# Side-chain changes in a minibinder against SETD9

The target is human SET domain-containing protein 9 (SETD9).

Target sequence: MPGRLLRGLWQRWRRYKYRFVPWIALNLSHNPRTLRYVPEESKDKVISDEDVLGTLLKVFQALFLNDFNKQSEILSMLPESVKSKYQDLLAVEHQGVKLLENRHQQQSTFKPEEILYKTLGFSVAQATSSLISAGKGVFVTKGLVPKGAVVSMYPGTVYQKYEPIFFQSIGNPFIFRCLDGVLIDGNDKGISKVVYRSCNGRDRLGPLKMSDSTWLTSEIHNPLAVGQYVNNCSNDRAANVCYQEFDVPAVFPIELKQYLPNIAYSYDKQSPLRCVVLVALRDINQGEELFSNYYTIVS

Starting binder sequence: SKVRVTIEGSDPEKVREIVDRAVEIAEELGGEVVIEITFDGNKLYVYIVVEGLSEEDAKRLAEEIRKIAEELGVKVEVKIKPEK

Predicted structure:
Amino acid sequence: MPGRLLRGLWQRWRRYKYRFVPWIALNLSHNPRTLRYVPEESKDKVISDEDVLGTLLKVFQALFLNDFNKQSEILSMLPESVKSKYQDLLAVEHQGVKLLENRHQQQSTFKPEEILYKTLGFSVAQATSSLISAGKGVFVTKGLVPKGAVVSMYPGTVYQKYEPIFFQSIGNPFIFRCLDGVLIDGNDKGISKVVYRSCNGRDRLGPLKMSDSTWLTSEIHNPLAVGQYVNNCSNDRAANVCYQEFDVPAVFPIELKQYLPNIAYSYDKQSPLRCVVLVALRDINQGEELFSNYYTIVS
Amino acid sequence: SKVRVTIEGSDPEKVREIVDRAVEIAEELGGEVVIEITFDGNKLYVYIVVEGLSEEDAKRLAEEIRKIAEELGVKVEVKIKPEK
Repeated sequence: MPGRLLRGLWQRWRRYKYRFVPWIALNLSHNPRTLRYVPEESKDKVISDEDVLGTLLKVFQALFLNDFNKQSEILSMLPESVKSKYQDLLAVEHQGVKLLENRHQQQSTFKPEEILYKTLGFSVAQATSSLISAGKGVFVTKGLVPKGAVVSMYPGTVYQKYEPIFFQSIGNPFIFRCLDGVLIDGNDKGISKVVYRSCNGRDRLGPLKMSDSTWLTSEIHNPLAVGQYVNNCSNDRAANVCYQEFDVPAVFPIELKQYLPNIAYSYDKQSPLRCVVLVALRDINQGEELFSNYYTIVS
Repeated sequence: SKVRVTIEGSDPEKVREIVDRAVEIAEELGGEVVIEITFDGNKLYVYIVVEGLSEEDAKRLAEEIRKIAEELGVKVEVKIKPEK
């Protein structure tokens, strides 16, 4: 009977549709993959883009200066307009190499999480979640997070609308869907990891990296880049952070791009790089786990 | 040695299984993996290049990929090229 065959094919199609249908088609439909309710009248931004940018620049600058002896070699390969920002430090580093090198180098090479604490007054890290069966979570490990602070960044490969994300999407709980259909694959394992590294190698300018790949490793250079492990809120766990989308402006300092935990999948030069930050909805005390107010559609 | 793998198939779970296994072995062997995936509306095409392998490890990777592709009935072409 044709009806029985059609029902069987329909059930097989329903089971496989996200495996066979390219992400481009899903993005064009504008169907949300999340249960996130963001009415068109509401703003999903708690703080301004200028505040986000200012915070990222402050942190990335501090990370860069903490490791300045390694960065001075990279600076020698950059335009004079960039090097002139650091000319006093380059002069001091050159003069002091023989006399003060060992003592000051030890103090100038703090761990990234210590730089975060010194810069923002708090630090975060991933650890085993307080939720049973949730795996990893993200915790405030030191200090107090004030309401409105940028607490974390969602790492991963950025896919524009109309770009394919086939295998990366299968069984992948770390795909973040932006309001406009841009996707970020924050999975640090398997095919997703290899894709990110392939894009990072593609965009590298000699020794200068145009994105941070260390979020894929055990030694993270950007301590904010743990946002893929922030769990969703629930009835038993109220949200204390929200996600906020941010496009990296064209004026972003080239020497600081090495700390951006995002990279575009293709050479789409027409669109700015999308980043996603996590912003505190209230003061968050030391020892608290982060929970987002963003709902994910689980299909 | 450089290993170039081309995978072609219409069953995405079987293609994914080969890709997952290839990536796993390549990382165990210390190879640098580059991947590109395309879809023509009917079949998936996966291009994998693994660099930085010894000749012995490259042959092991190629043999393992061919074995699992045969088990799954998926079309695979594997080439080994010397590196500079």

Nothing here was measured: all structures and outcomes are computed predictions.

## R16W and V34Y

Binder Arg16 rests against target Phe167 and Ile170 and hydrogen-bonds to the latter's backbone, while binder Val34 grazes target Ser198. Could R16W with V34Y boost affinity?

No, predicted binding is probably weaker, and the starting design stays. The candidate finds no reliable placement. Losing arginine's hydrogen bond may matter, though neither change is isolated.

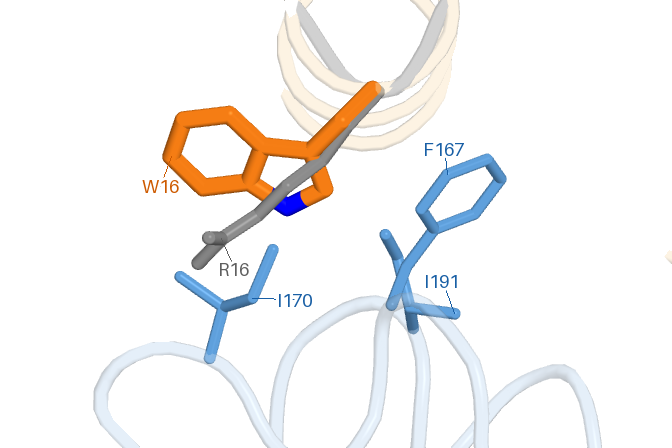
R16W near target Phe167, Ile170 and Ile191, with the old binder overlaid on the new pose (old side chain gray, new orange, target residues blue). The close-ups each come from a single predicted structure, whose polar contacts are dashed; the description keeps to bonds found in a majority of the models.

## V34Y and N42D

Binder Val34 only brushes target Ser198, and binder Asn42 has no lasting partner. Do V34Y and N42D compromise binding relative to the running best?

No, the candidate is predicted to match it, and is not kept. In a shifted pose, Tyr34 and Asp42 meet target Ser198 and Tyr18 respectively, without evident benefit.

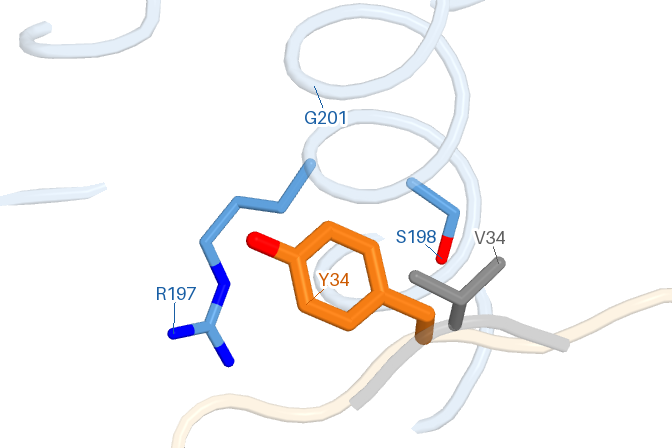
V34Y beside target Arg197, Ser198 and Gly201.

## F39Y and N42D

Binder Phe39 lies against target Phe166, while binder Asn42 makes no stable contact. Does a candidate with F39Y and N42D at least equal the running best?

Yes, it is modelled as level, so the start remains. The pose shifts and binder Tyr39 reaches target Pro164 as well as Phe166, but apparently serves no better than phenylalanine.

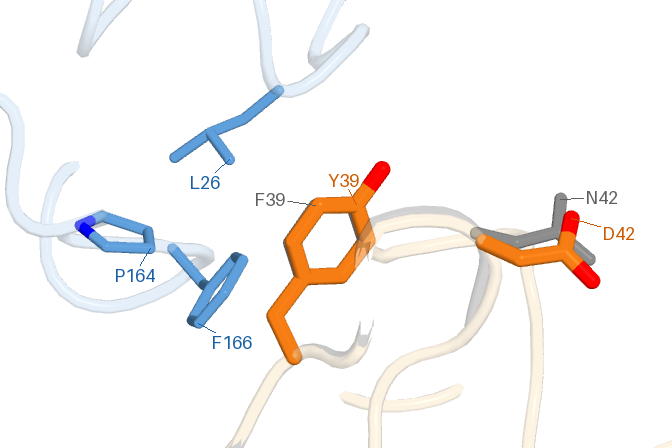
F39Y and N42D with target Leu26, Pro164 and Phe166, the old binder overlaid on the new pose.

## V23I and V34Y

Val23, on the binder's first helix, contacts target Val194, and Val34, on its second strand, skims target Ser198. Do V23I and V34Y weaken or strengthen the grip?

They greatly strengthen the predicted grip, and both are carried forward. Binder Ile23 spans target Ile191 and Val194, while Tyr34 touches the target only lightly. Isoleucine's extra carbon plausibly fills out this hydrophobic patch, although neither change is tested alone.

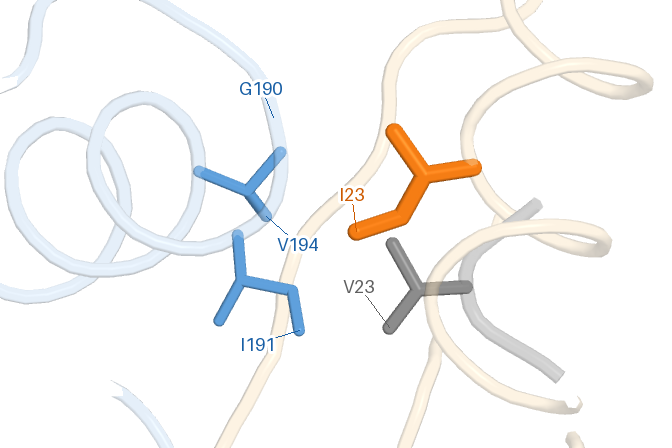
V23I beside target Gly190, Ile191 and Val194.

## F39W

In the running best, binder Phe39 leans on target Tyr18. If we make F39W, do we lose affinity?

No, predicted affinity holds, and the running best stands. Tryptophan covers target Tyr18, Trp23 and Phe166, so wider contact alone seems insufficient here.

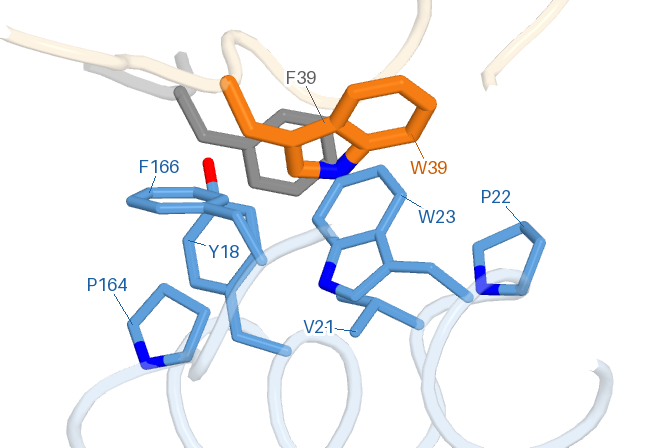
F39W among target Tyr18, Trp23 and Phe166.

## V19I, N42D and L44W

Binder Val19 touches target Phe167 and Ile191, binder Leu44 touches target Phe166 and Phe167, and binder Asn42 lacks a steady partner. Could V19I, N42D and L44W boost binding?

No, computed binding stays level, and none is kept. Ile19 and Trp44 retain the same partners, perhaps already adequately covered, while Asp42 just reaches target Arg14.

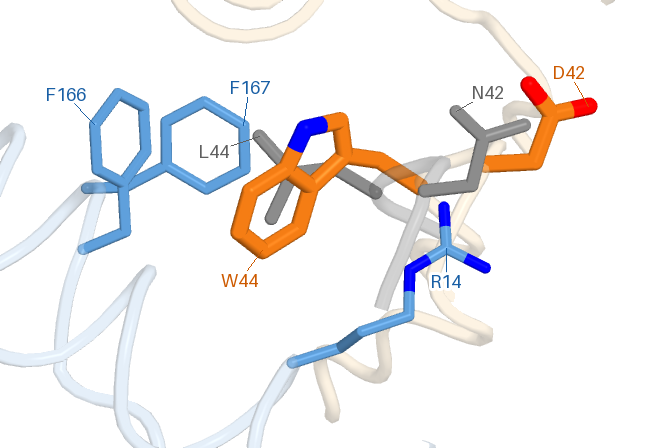
L44W and N42D with target Arg14, Phe166 and Phe167.

## G41W

Gly41, in a binder loop, grazes target Tyr18. Does G41W compromise binding?

No, it is expected to match the running best, which stays. Binder Trp41 lies against target Arg14, and its backbone hydrogen-bonds to target Tyr18. Binder Val19 loses target Phe167, however, possibly offsetting those gains.

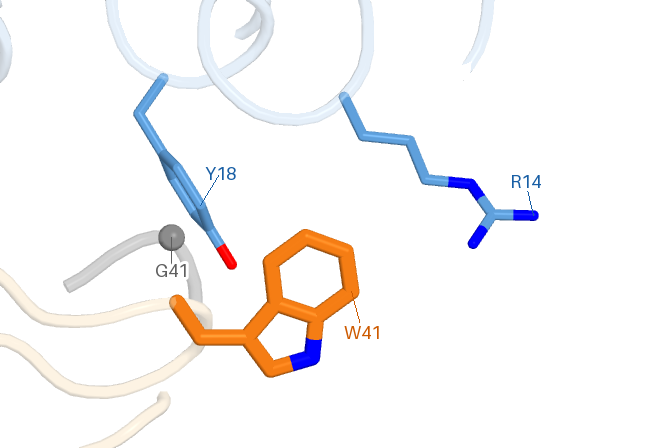
G41W beside target Arg14 and Tyr18.

## V15I

Val15, on the binder's first helix, sits against target Phe167. Does V15I clear the bar set by the running best?

Yes, it slightly surpasses it in the prediction and is kept. Ile15 meets the same ring, although binder Val19 loses touch with it. The larger aliphatic side chain may fit the ring more snugly.

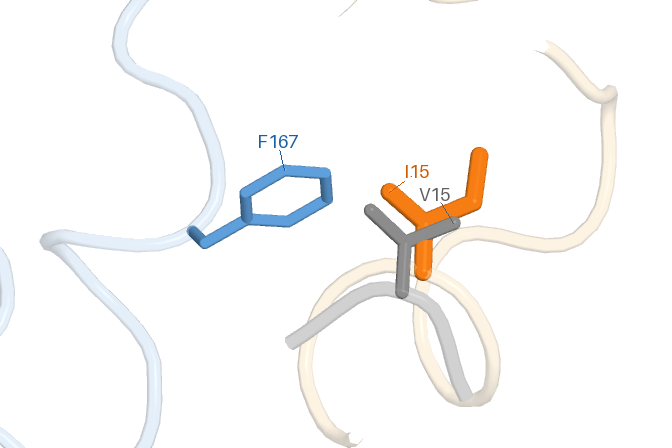
V15I beside target Phe167.

## V19I and F39W

Binder Val19 now contacts target Ile191, and binder Phe39 contacts target Tyr18 and Phe166. Do V19I and F39W loosen or tighten the grip?

Neither: the modelled grip is essentially unchanged, and both are dropped. Ile19 adds target Phe167, and Trp39 trades target Tyr18 for Phe20. Binder Arg16 loses its hydrogen bonds to the target backbone, which may cancel any gain.

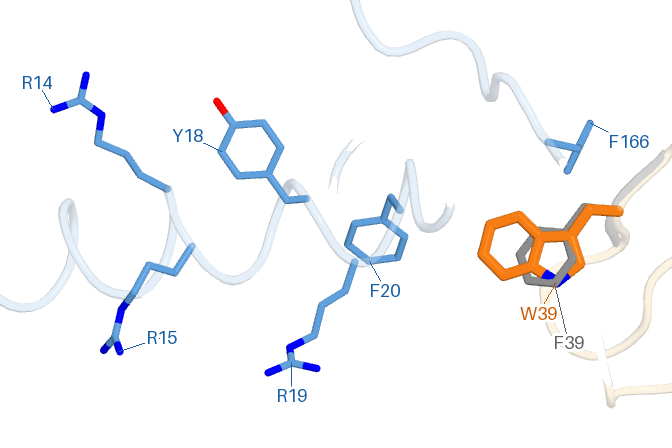
F39W among target Tyr18, Phe20 and Phe166.

## F39W, L44W and Y45T

Binder Phe39 meets target Tyr18 and Phe166. On the binder's third strand, Leu44 meets target Phe166 and Phe167, while Tyr45 has no regular partner. If we make F39W, L44W and Y45T, do we lose affinity?

No, we gain a little predicted affinity, and all three carry forward. Trp44 adds target Pro22, Trp39 only skims target Tyr18 and Pro164, and Thr45 stays off the interface. Each tryptophan appears earlier without a gain, so the benefit may depend on the combination.

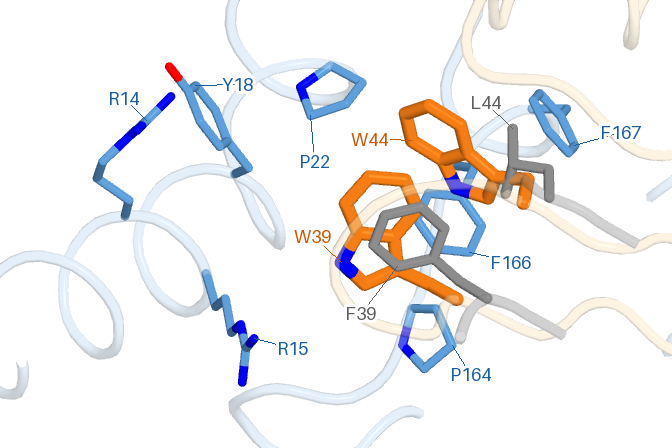
F39W and L44W with target Tyr18, Pro22, Pro164, Phe166 and Phe167.

## V19I and V49T

Binder Val19 rests on target Ile191, while Val49, on the binder's third strand, makes no lasting target contact. Could V19I with V49T boost affinity?

No, the pair is predicted to reduce binding and is discarded. Ile19 keeps its partner and Thr49 gains none, but binder Ile37 loses a backbone hydrogen bond to target Tyr265. Since earlier V19I candidates hold level, polar threonine may be unsettling the binder's own packing, though it is not tested alone.

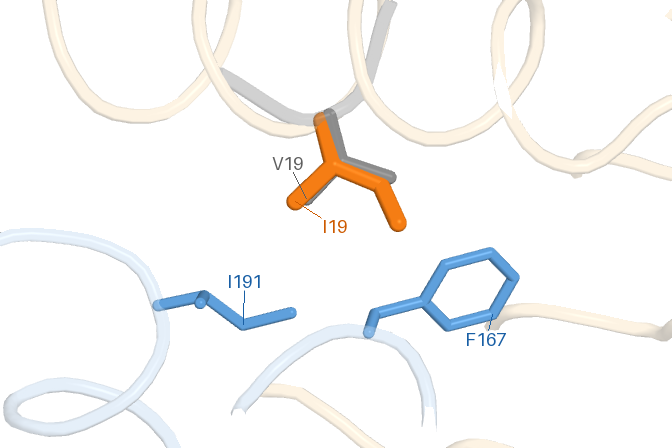
V19I beside target Phe167 and Ile191.

## V19I and D40S

Binder Val19 again touches target Ile191, and binder loop residue Asp40 has no stable partner. Do V19I and D40S compromise binding?

No, computed binding matches the running best, which stays. Ile19 adds target Phe167, while Ser40 remains unengaged. Extra bulk at binder position 19 seems to offer little.

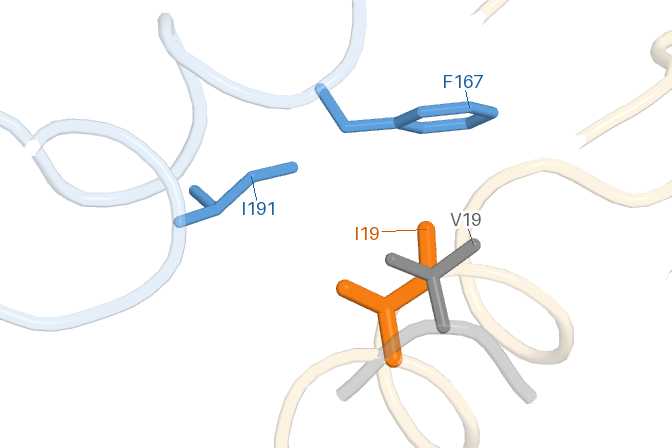
V19I with target Phe167 and Ile191.

## W39Y

Binder Trp39 lightly brushes target Tyr18 and Pro164. Is a W39Y candidate at least as good as the running best?

Yes, it is predicted to be level, so Trp39 remains. Tyr39 settles against target Tyr18, while binder Arg16 loses its packing against target Phe167. Position 39 appears tolerant of different aromatic rings.

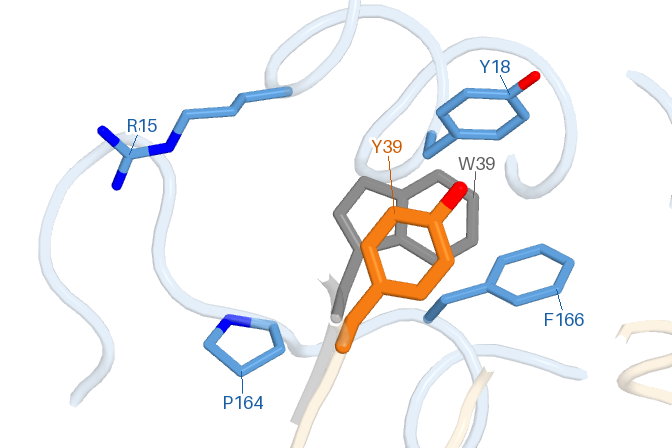
W39Y among target Tyr18, Pro164 and Phe166.

## E13L, N42D and K43R

Glu13, on the binder's first helix, grazes target His30, and binder loop residues Asn42 and Lys43 make no steady contact. Do E13L, N42D and K43R weaken or strengthen the grip?

They strengthen the predicted grip, and all are kept. Leu13 just reaches target Ile170, and neither Asp42 nor Arg43 engages the target. These contacts do not explain the gain.

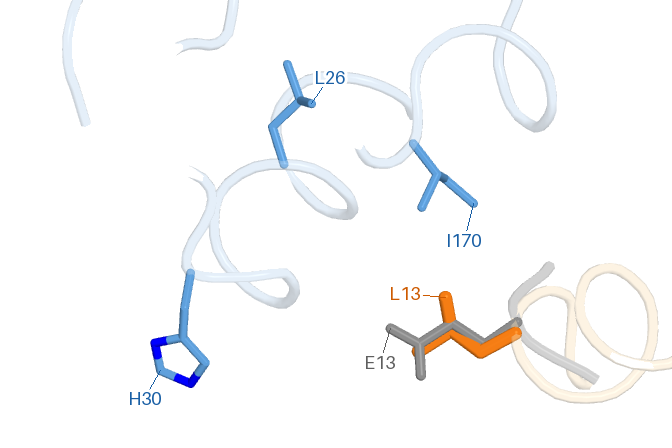
E13L near target Leu26, His30 and Ile170.

## The resulting design

The overall best carries E13L, V15I, V23I, V34Y, F39W, N42D, K43R, L44W and Y45T. It is predicted to bind far better than the start, with a confidently modelled interface.

Final sequence: SKVRVTIEGSDPLKIREIVDRAIEIAEELGGEVYIEITWDGDRWTVYIVVEGLSEEDAKRLAEEIRKIAEELGVKVEVKIKPEK

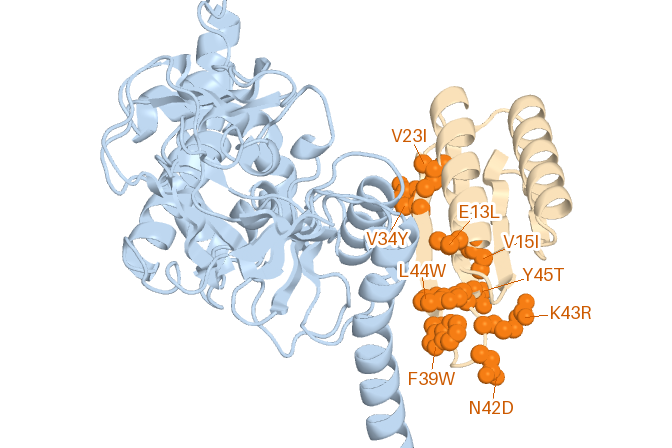
The final complex, with the target pale blue, the binder pale orange and changed side chains as orange spheres.

## What SETD9 wants from a binder

The predictions favor hydrophobic coverage of two target patches. Target Phe166 and Phe167 take binder Pro12, Ile15, Ile37 and Trp44. Target Ile191, Val194 and Val195 take the branched aliphatic binder residues Val19, Ile23, Val33 and Ile35.

Around these, the favored design has binder Arg16 hydrogen-bonding to the backbone of target Phe167 and Ile170, and binder Glu27 forming a salt bridge with target Arg197. Binder Tyr34 and the Ile35 backbone engage target Ser198, and an aromatic ring at binder position 39 meets target Tyr18.

The predictions caution against tryptophan at binder position 16 and threonine at 49, although each is seen only alongside another change. Extra bulk at binder positions 19 and 41 brings no evident gain in predicted affinity.